Side-chain changes in a minibinder against a Thermomonosporaceae HEAT repeat protein

A phenylalanine on a helix, with an acidic loop on one side and an arginine on the other, marks this site on a HEAT repeat domain-containing protein from Thermomonosporaceae. All structures and outcomes here are model-based predictions, untested by experiment.

Target sequence: MPEPRFARALERMRSQDPAEREKGFDFLREHADSYVDDLITAFTQEPDPDFRCLLLELIAEARDPRALPVLTRHLDTPDPDDPLQFWAVRGLEMLDTPEAHRALTQARAQGLIL

Starting minibinder, 92 residues: SRRMKGWKHFMVILIKMVRAGELSKDDYRHSIELMIRYLKLHKDENELFESDEEFLAGIDAYAAYVLKHGKEGTAMRLTWDDIGDFFKEFRQ

Modelled complex:
Amino acid sequence: MPEPRFARALERMRSQDPAEREKGFDFLREHADSYVDDLITAFTQEPDPDFRCLLLELIAEARDPRALPVLTRHLDTPDPDDPLQFWAVRGLEMLDTPEAHRALTQARAQGLIL
Amino acid sequence: SRRMKGWKHFMVILIKMVRAGELSKDDYRHSIELMIRYLKLHKDENELFESDEEFLAGIDAYAAYVLKHGKEGTAMRLTWDDIGDFFKEFRQ
């Protein structure tokens, strides 16, 4: 069951009011480490490419090892329509574990990323 | 969508600049982070462009603006307000 503050912030991010969207995003960015599982679940279920990008940014900001699989998966994405690969790289850089570095090194050797 | 076309277009331009040695990786990263957040959080402003063609032309112009700042060593100082101000001026 999603935490009520998480659900509220996510609802704000969908608002028609840009100021409300910013408030929702900023709250989750400040507390991303508290909502890692909720963020990953929301990301895996989200169909809208723009919203998926915002969620992956928040997952990267959490700096939590639980994000390693979802971040690594998006290093080799065939989807040219969104910047998910960018946040996957940034998330692995910020996570800064040996596993994250190995994934980045392999992807660079394969020409998938810069 | 227009926004998705814009992000992809902007990234491709800047990646080419990095590969050509014209833009640093730090300036690339900073500029992409700002543009992604700006366009996604302020998506209503993207609708002020009259067409996808005008929007992509604005992206081209902004990429050149980033390169100019990169050559001057000032791209890291750019903010969300600078993107909005640039697009507002471009549409005039």

Each step changes binder residues in the current lead, initially the starting design, and is compared with that lead.

Step 1. M4K/I36W is a predicted loss for binding. Binder Met4 (helix 1) originally rests against target Asp81 and Asp82, and binder Ile36 (helix 2) against target Pro83 and Phe86. The variant cannot be placed reliably. Tryptophan may crowd this surface, but neither change is isolated, and both are dropped.

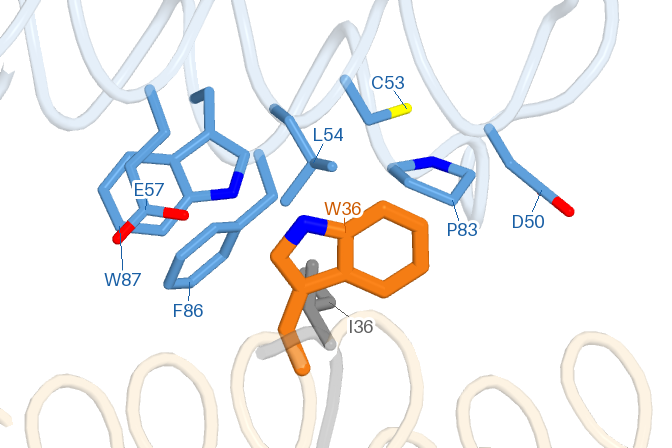
I36W near target Pro83, Phe86 and Trp87, with the old side chain gray, the new one orange and target residues blue. These views use one predicted model apiece and draw its polar contacts as dashes; only those that persist from model to model count as bonds in the text.

Step 2. For Y28L, predicted binding is lower. Binder Tyr28 (helix 2) only grazes target Phe86, and the leucine variant's position on the target is uncertain. So slight a contact does not explain the loss. Tyrosine stays.

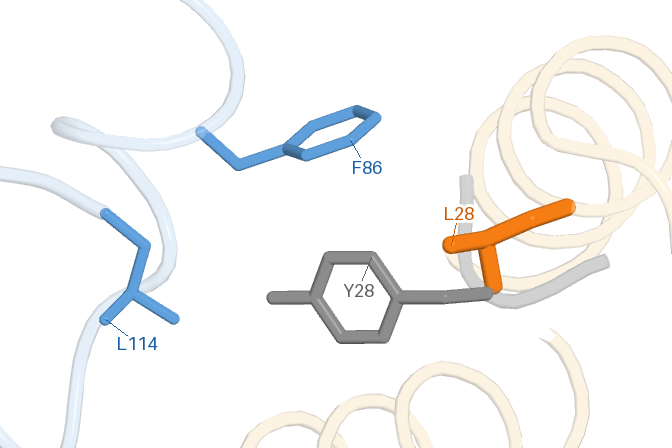
Y28L beside target Phe86 and Leu114.

Step 3. The computed verdict on Y28D/L41V is destabilizing for binding. Alongside the tyrosine, this removes binder Leu41 (helix 2), which contacts target Arg21, Phe25 and Leu54 and hydrogen-bonds to that arginine through its backbone. Valine may be too short, but no dependable complex emerges to show it. Neither change is kept.

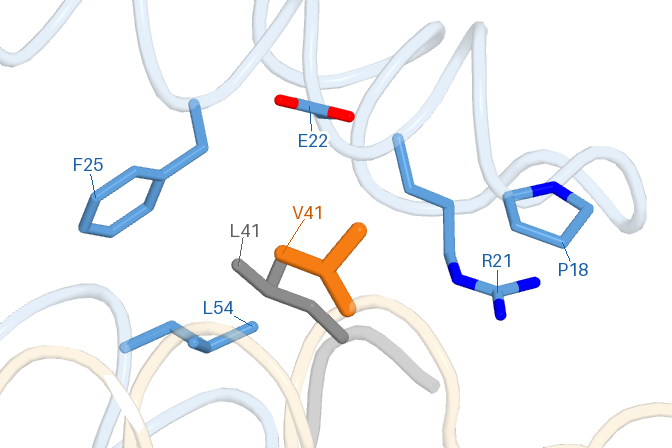
L41V among target Arg21, Phe25 and Leu54.

Step 4. With V12R/K40I, modelled association seems to improve. Binder Ile40 (helix 2) gives up lysine's salt bridge to target Asp50 but still packs against Asp50, Cys53 and Leu54, a partly nonpolar patch that may prefer a hydrocarbon. Binder Arg3 gains packing against the same aspartate, while binder position 12 (helix 1) makes no lasting contact before or after. The pair enters the current lead.

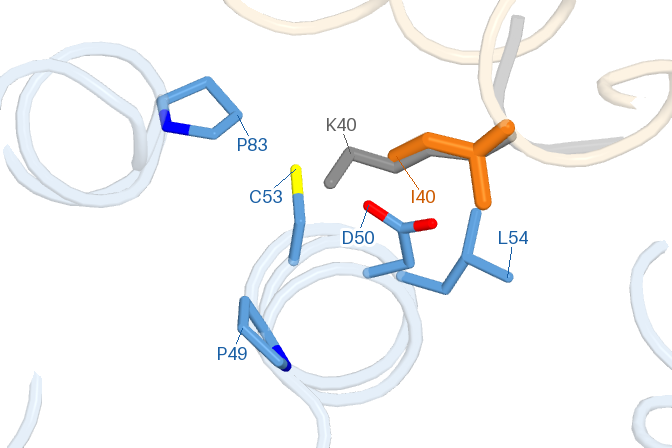
K40I against target Asp50, Cys53 and Leu54.

Step 5. R3V/I40L is predicted to be binding-neutral. Binder position 3 (helix 1) loses its salt bridge to target Asp50, but binder Lys43 forms one, possibly compensating. Leucine keeps isoleucine's partners. The current lead stands.

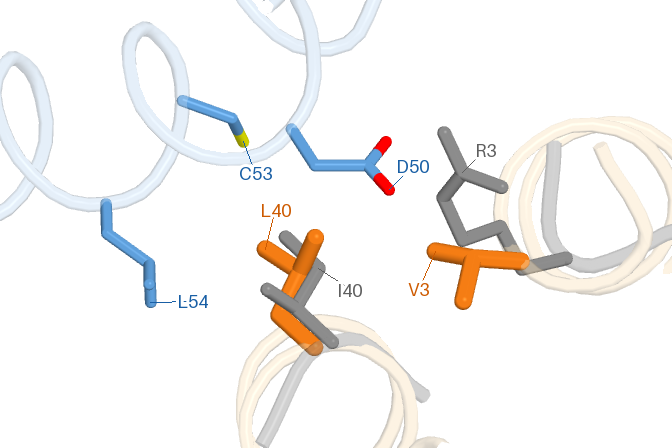
R3V/I40L near target Asp50, Cys53 and Leu54.

Step 6. For R3Y/K43T, computed binding is steady. Binder Tyr3 loses contact with target Asp50, and binder loop position 43 still only brushes target Arg21. A hydrogen bond from binder His42 to target Glu22 also disappears. These polar contacts appear dispensable here, and the pair is not retained.

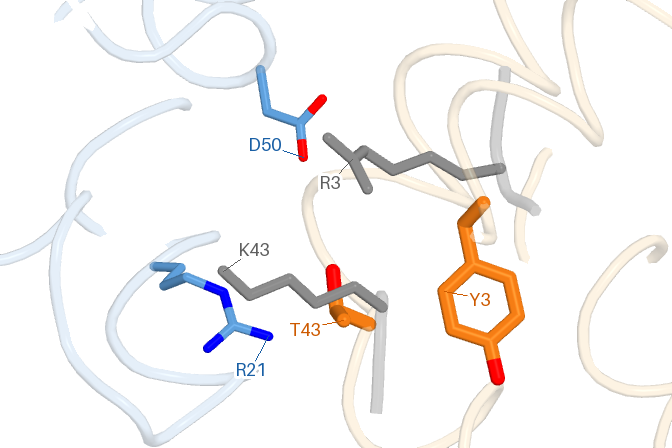
R3Y/K43T with target Arg21 and Asp50.

Step 7. W7I is predicted to be strongly stabilizing for binding. Both residues, on binder helix 1, lie against target Pro83, and binder Met4 now also reaches target Asp50. The smaller side chain may let the helix seat more closely, although the contacts alone hardly explain so large a gain. The change is carried forward.

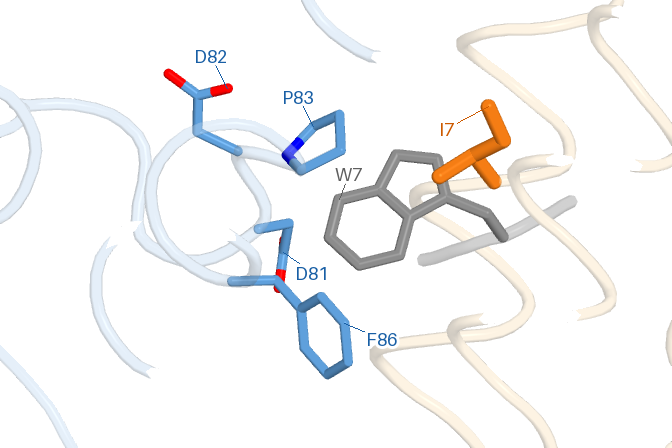
W7I beside target Pro83 and Phe86.

Step 8. With M4K/R29D, modelled association seems to hold. Binder Lys4 loses methionine's contacts with target Pro49, Asp50 and Pro83. On binder helix 2, Arg29 pairs with target Glu93 while lying near like-charged Arg90; aspartate reverses both relationships, and binder Lys25 takes up the bridge to the glutamate. Gains and losses may cancel, and the current lead stands.

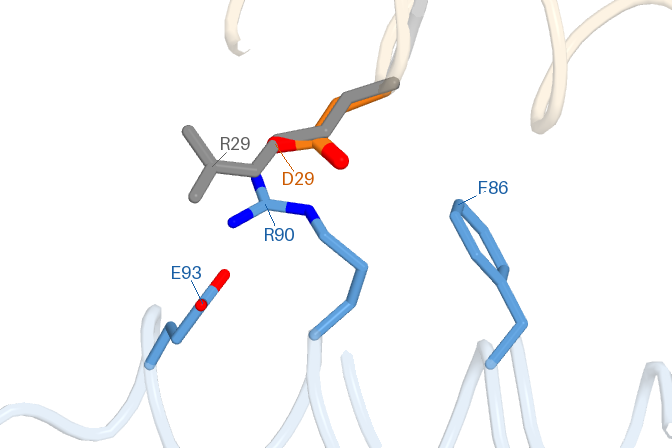
R29D near target Arg90 and Glu93.

Step 9. I32M is a predicted gain for binding. Binder position 32 (helix 2) stays against target Phe86. Binder Met11 shifts from target Pro83 to that ring, and binder Val18 and Arg19 reach target Leu114. Flexible, unbranched methionine plausibly lets both helices settle around the phenylalanine. It joins the current lead.

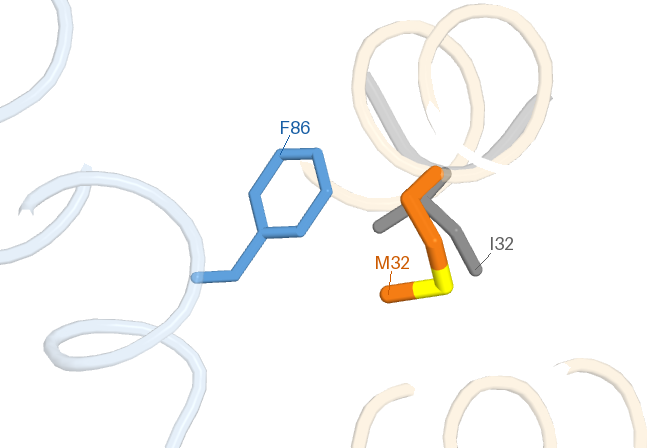
I32M against target Phe86.

Step 10. For K25F, predicted binding is lower. Binder Lys25 (helix 2) lies near like-charged target Arg108. Phenylalanine removes that pairing and meets target Leu114, but binder Val18 loses its own contact there, suggesting that the ring displaces useful packing. Lysine stays.

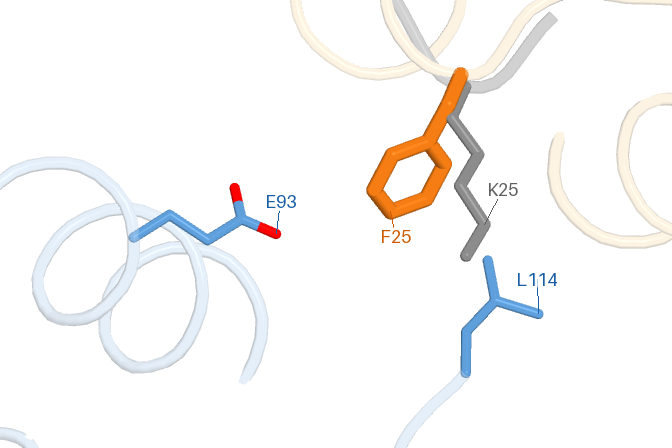
K25F near target Glu93 and Leu114.

Step 11. The computed verdict on R29W is destabilizing for binding. Binder Trp29 lies against target Phe86 and Arg90 but forfeits the salt bridge to target Glu93. Binder Glu33 also loses its packing on that phenylalanine and its bridge to that arginine, and sits near like-charged target Glu61. The bulky ring apparently disrupts a charge network and is discarded.

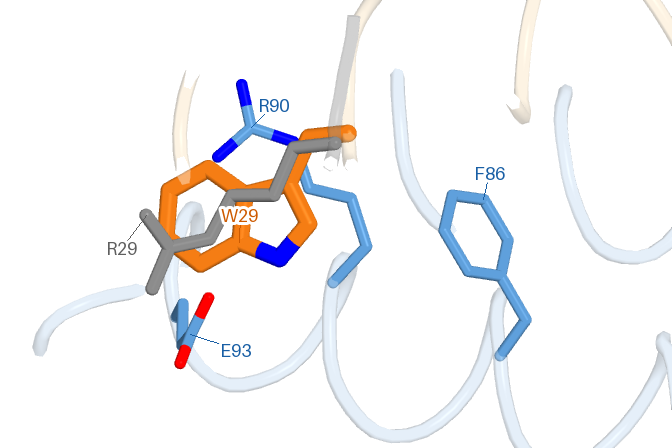
R29W with target Phe86, Arg90 and Glu93.

Step 12. With I15M/L41F, modelled association seems to deteriorate sharply. Binder position 15 (helix 1) still touches target Leu114. Binder Phe41 keeps its contacts with target Phe25 and Leu54 and the backbone bond to Arg21, but no longer packs against that arginine. Binder His42 and Asp44 lose their polar links to target Glu22 and Arg21, respectively. The ring may be too large, though its effect is not isolated. Both changes are dropped.

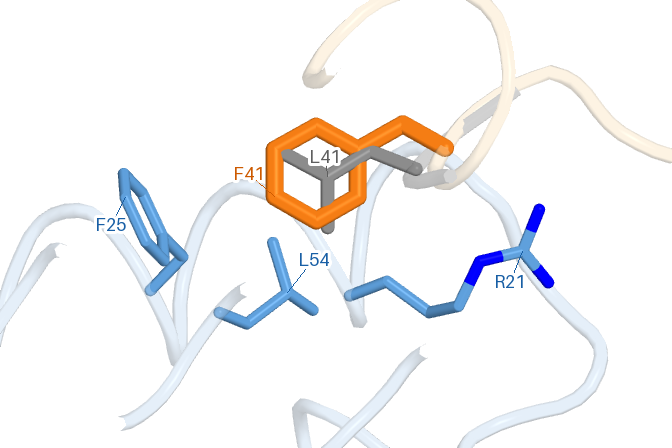
L41F among target Arg21, Phe25 and Leu54.

Step 13. I15K is a predicted gain for binding. Binder Lys15 preserves contact with target Leu114 while adding a salt bridge to target Asp81 and a hydrogen bond to the neighboring Pro80 backbone. Its hydrocarbon stem and charged tip appear to suit both surfaces. Binder Ile36 also gains contact with target Pro83. The change is kept.

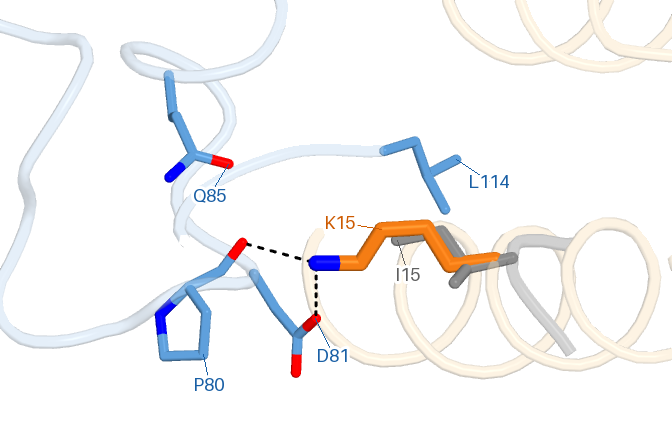
I15K with target Pro80, Asp81 and Leu114.

Step 14. For M11R/R12K, computed binding is steady. Binder Arg11 (helix 1) retains packing against target Asp81 and Phe86 and adds hydrogen bonds to target Gln85 and the backbone of Pro80 and Asp82. Binder position 12 loses the salt bridge it has by now formed with target Asp81, perhaps offsetting these additions. The current lead stands.

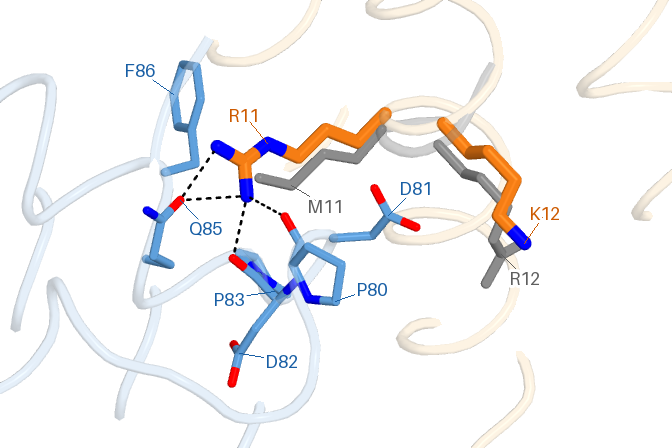
M11R/R12K near target Pro80, Asp81, Asp82 and Gln85.

Step 15. I36S/L41Y is predicted to be destabilizing for binding. Binder Ser36 trades packing against target Pro83, Phe86 and Trp87 for a hydrogen bond to target Glu57. Binder Tyr41 leaves target Arg21 and Leu54 for Glu22 and Asp26, and binder Ile40 loses target Asp50 and Cys53. New polar contacts seem a poor substitute for the lost packing, and neither change is kept.

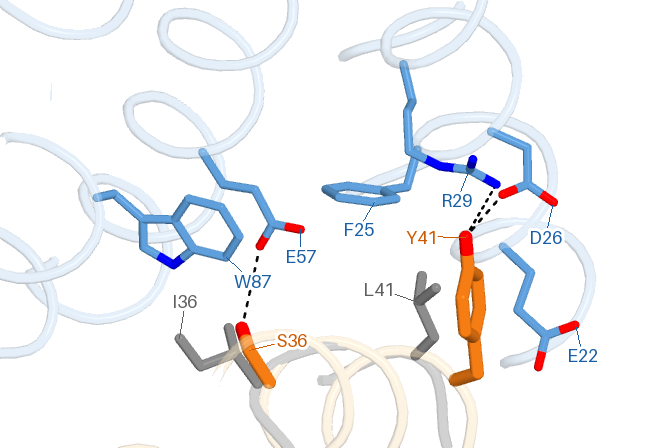
I36S/L41Y near target Phe25, Asp26, Glu57 and Trp87, with the old binder laid onto the new pose.

Step 16. With R3K/M11Y, modelled association seems to improve. Binder Tyr11 keeps methionine's packing against target Asp81, Asp82 and Phe86 and adds a hydrogen bond to target Gln85. Binder Lys3 leaves target Asp50 and sits near like-charged target Arg21, while binder Ser1 hydrogen-bonds to the aspartate. Binder Arg12 loses its salt bridge. Tyrosine's ring and hydroxyl plausibly suit this mixed surface, but the gain belongs to the pair, which is retained.

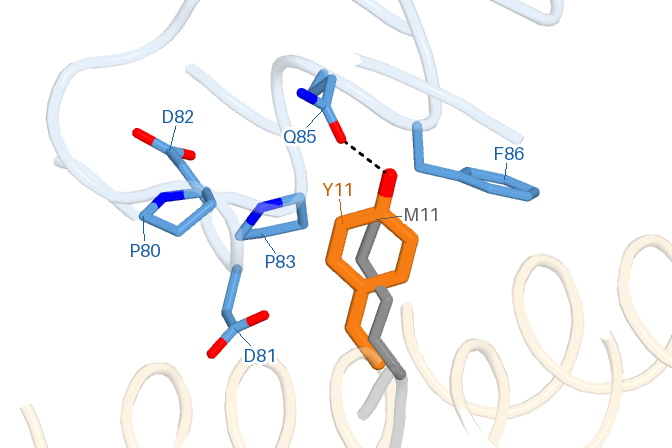
M11Y beside target Asp81, Gln85 and Phe86.

The best design carries R3K/W7I/M11Y/V12R/I15K/I32M/K40I. It is predicted to bind far better than the start, with a confidently modelled interface.

Final sequence: SRKMKGIKHFYRILKKMVRAGELSKDDYRHSMELMIRYLILHKDENELFESDEEFLAGIDAYAAYVLKHGKEGTAMRLTWDDIGDFFKEFRQ

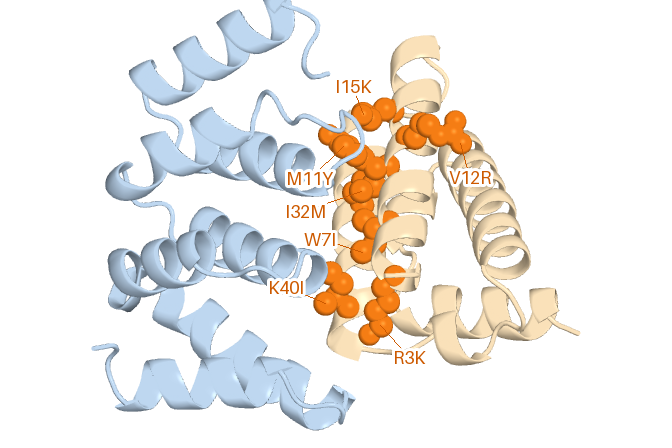
The final complex, with the target pale blue, the binder pale orange and side chains that differ from the start as orange spheres.

The predictions favor a binder that surrounds target Pro83 and Phe86 with medium-sized nonpolar side chains, namely binder Met4, Ile7, Met32 and Ile36, flanked by Tyr11 and Tyr28. Around target Leu54, they favor isoleucine or leucine at binder position 40 and leucine at 41. At the edges they favor complementary charges: binder Lys15 toward target Asp81, and binder Arg29 and Glu33 toward target Glu93 and Arg90. Binder position 3 appears tolerant.

The predictions disfavor tryptophan at binder positions 7 and 29, phenylalanine at 25 and leucine at 28. Replacements at 36 and 41, whether larger or smaller, also fare poorly, although that evidence comes only from paired changes.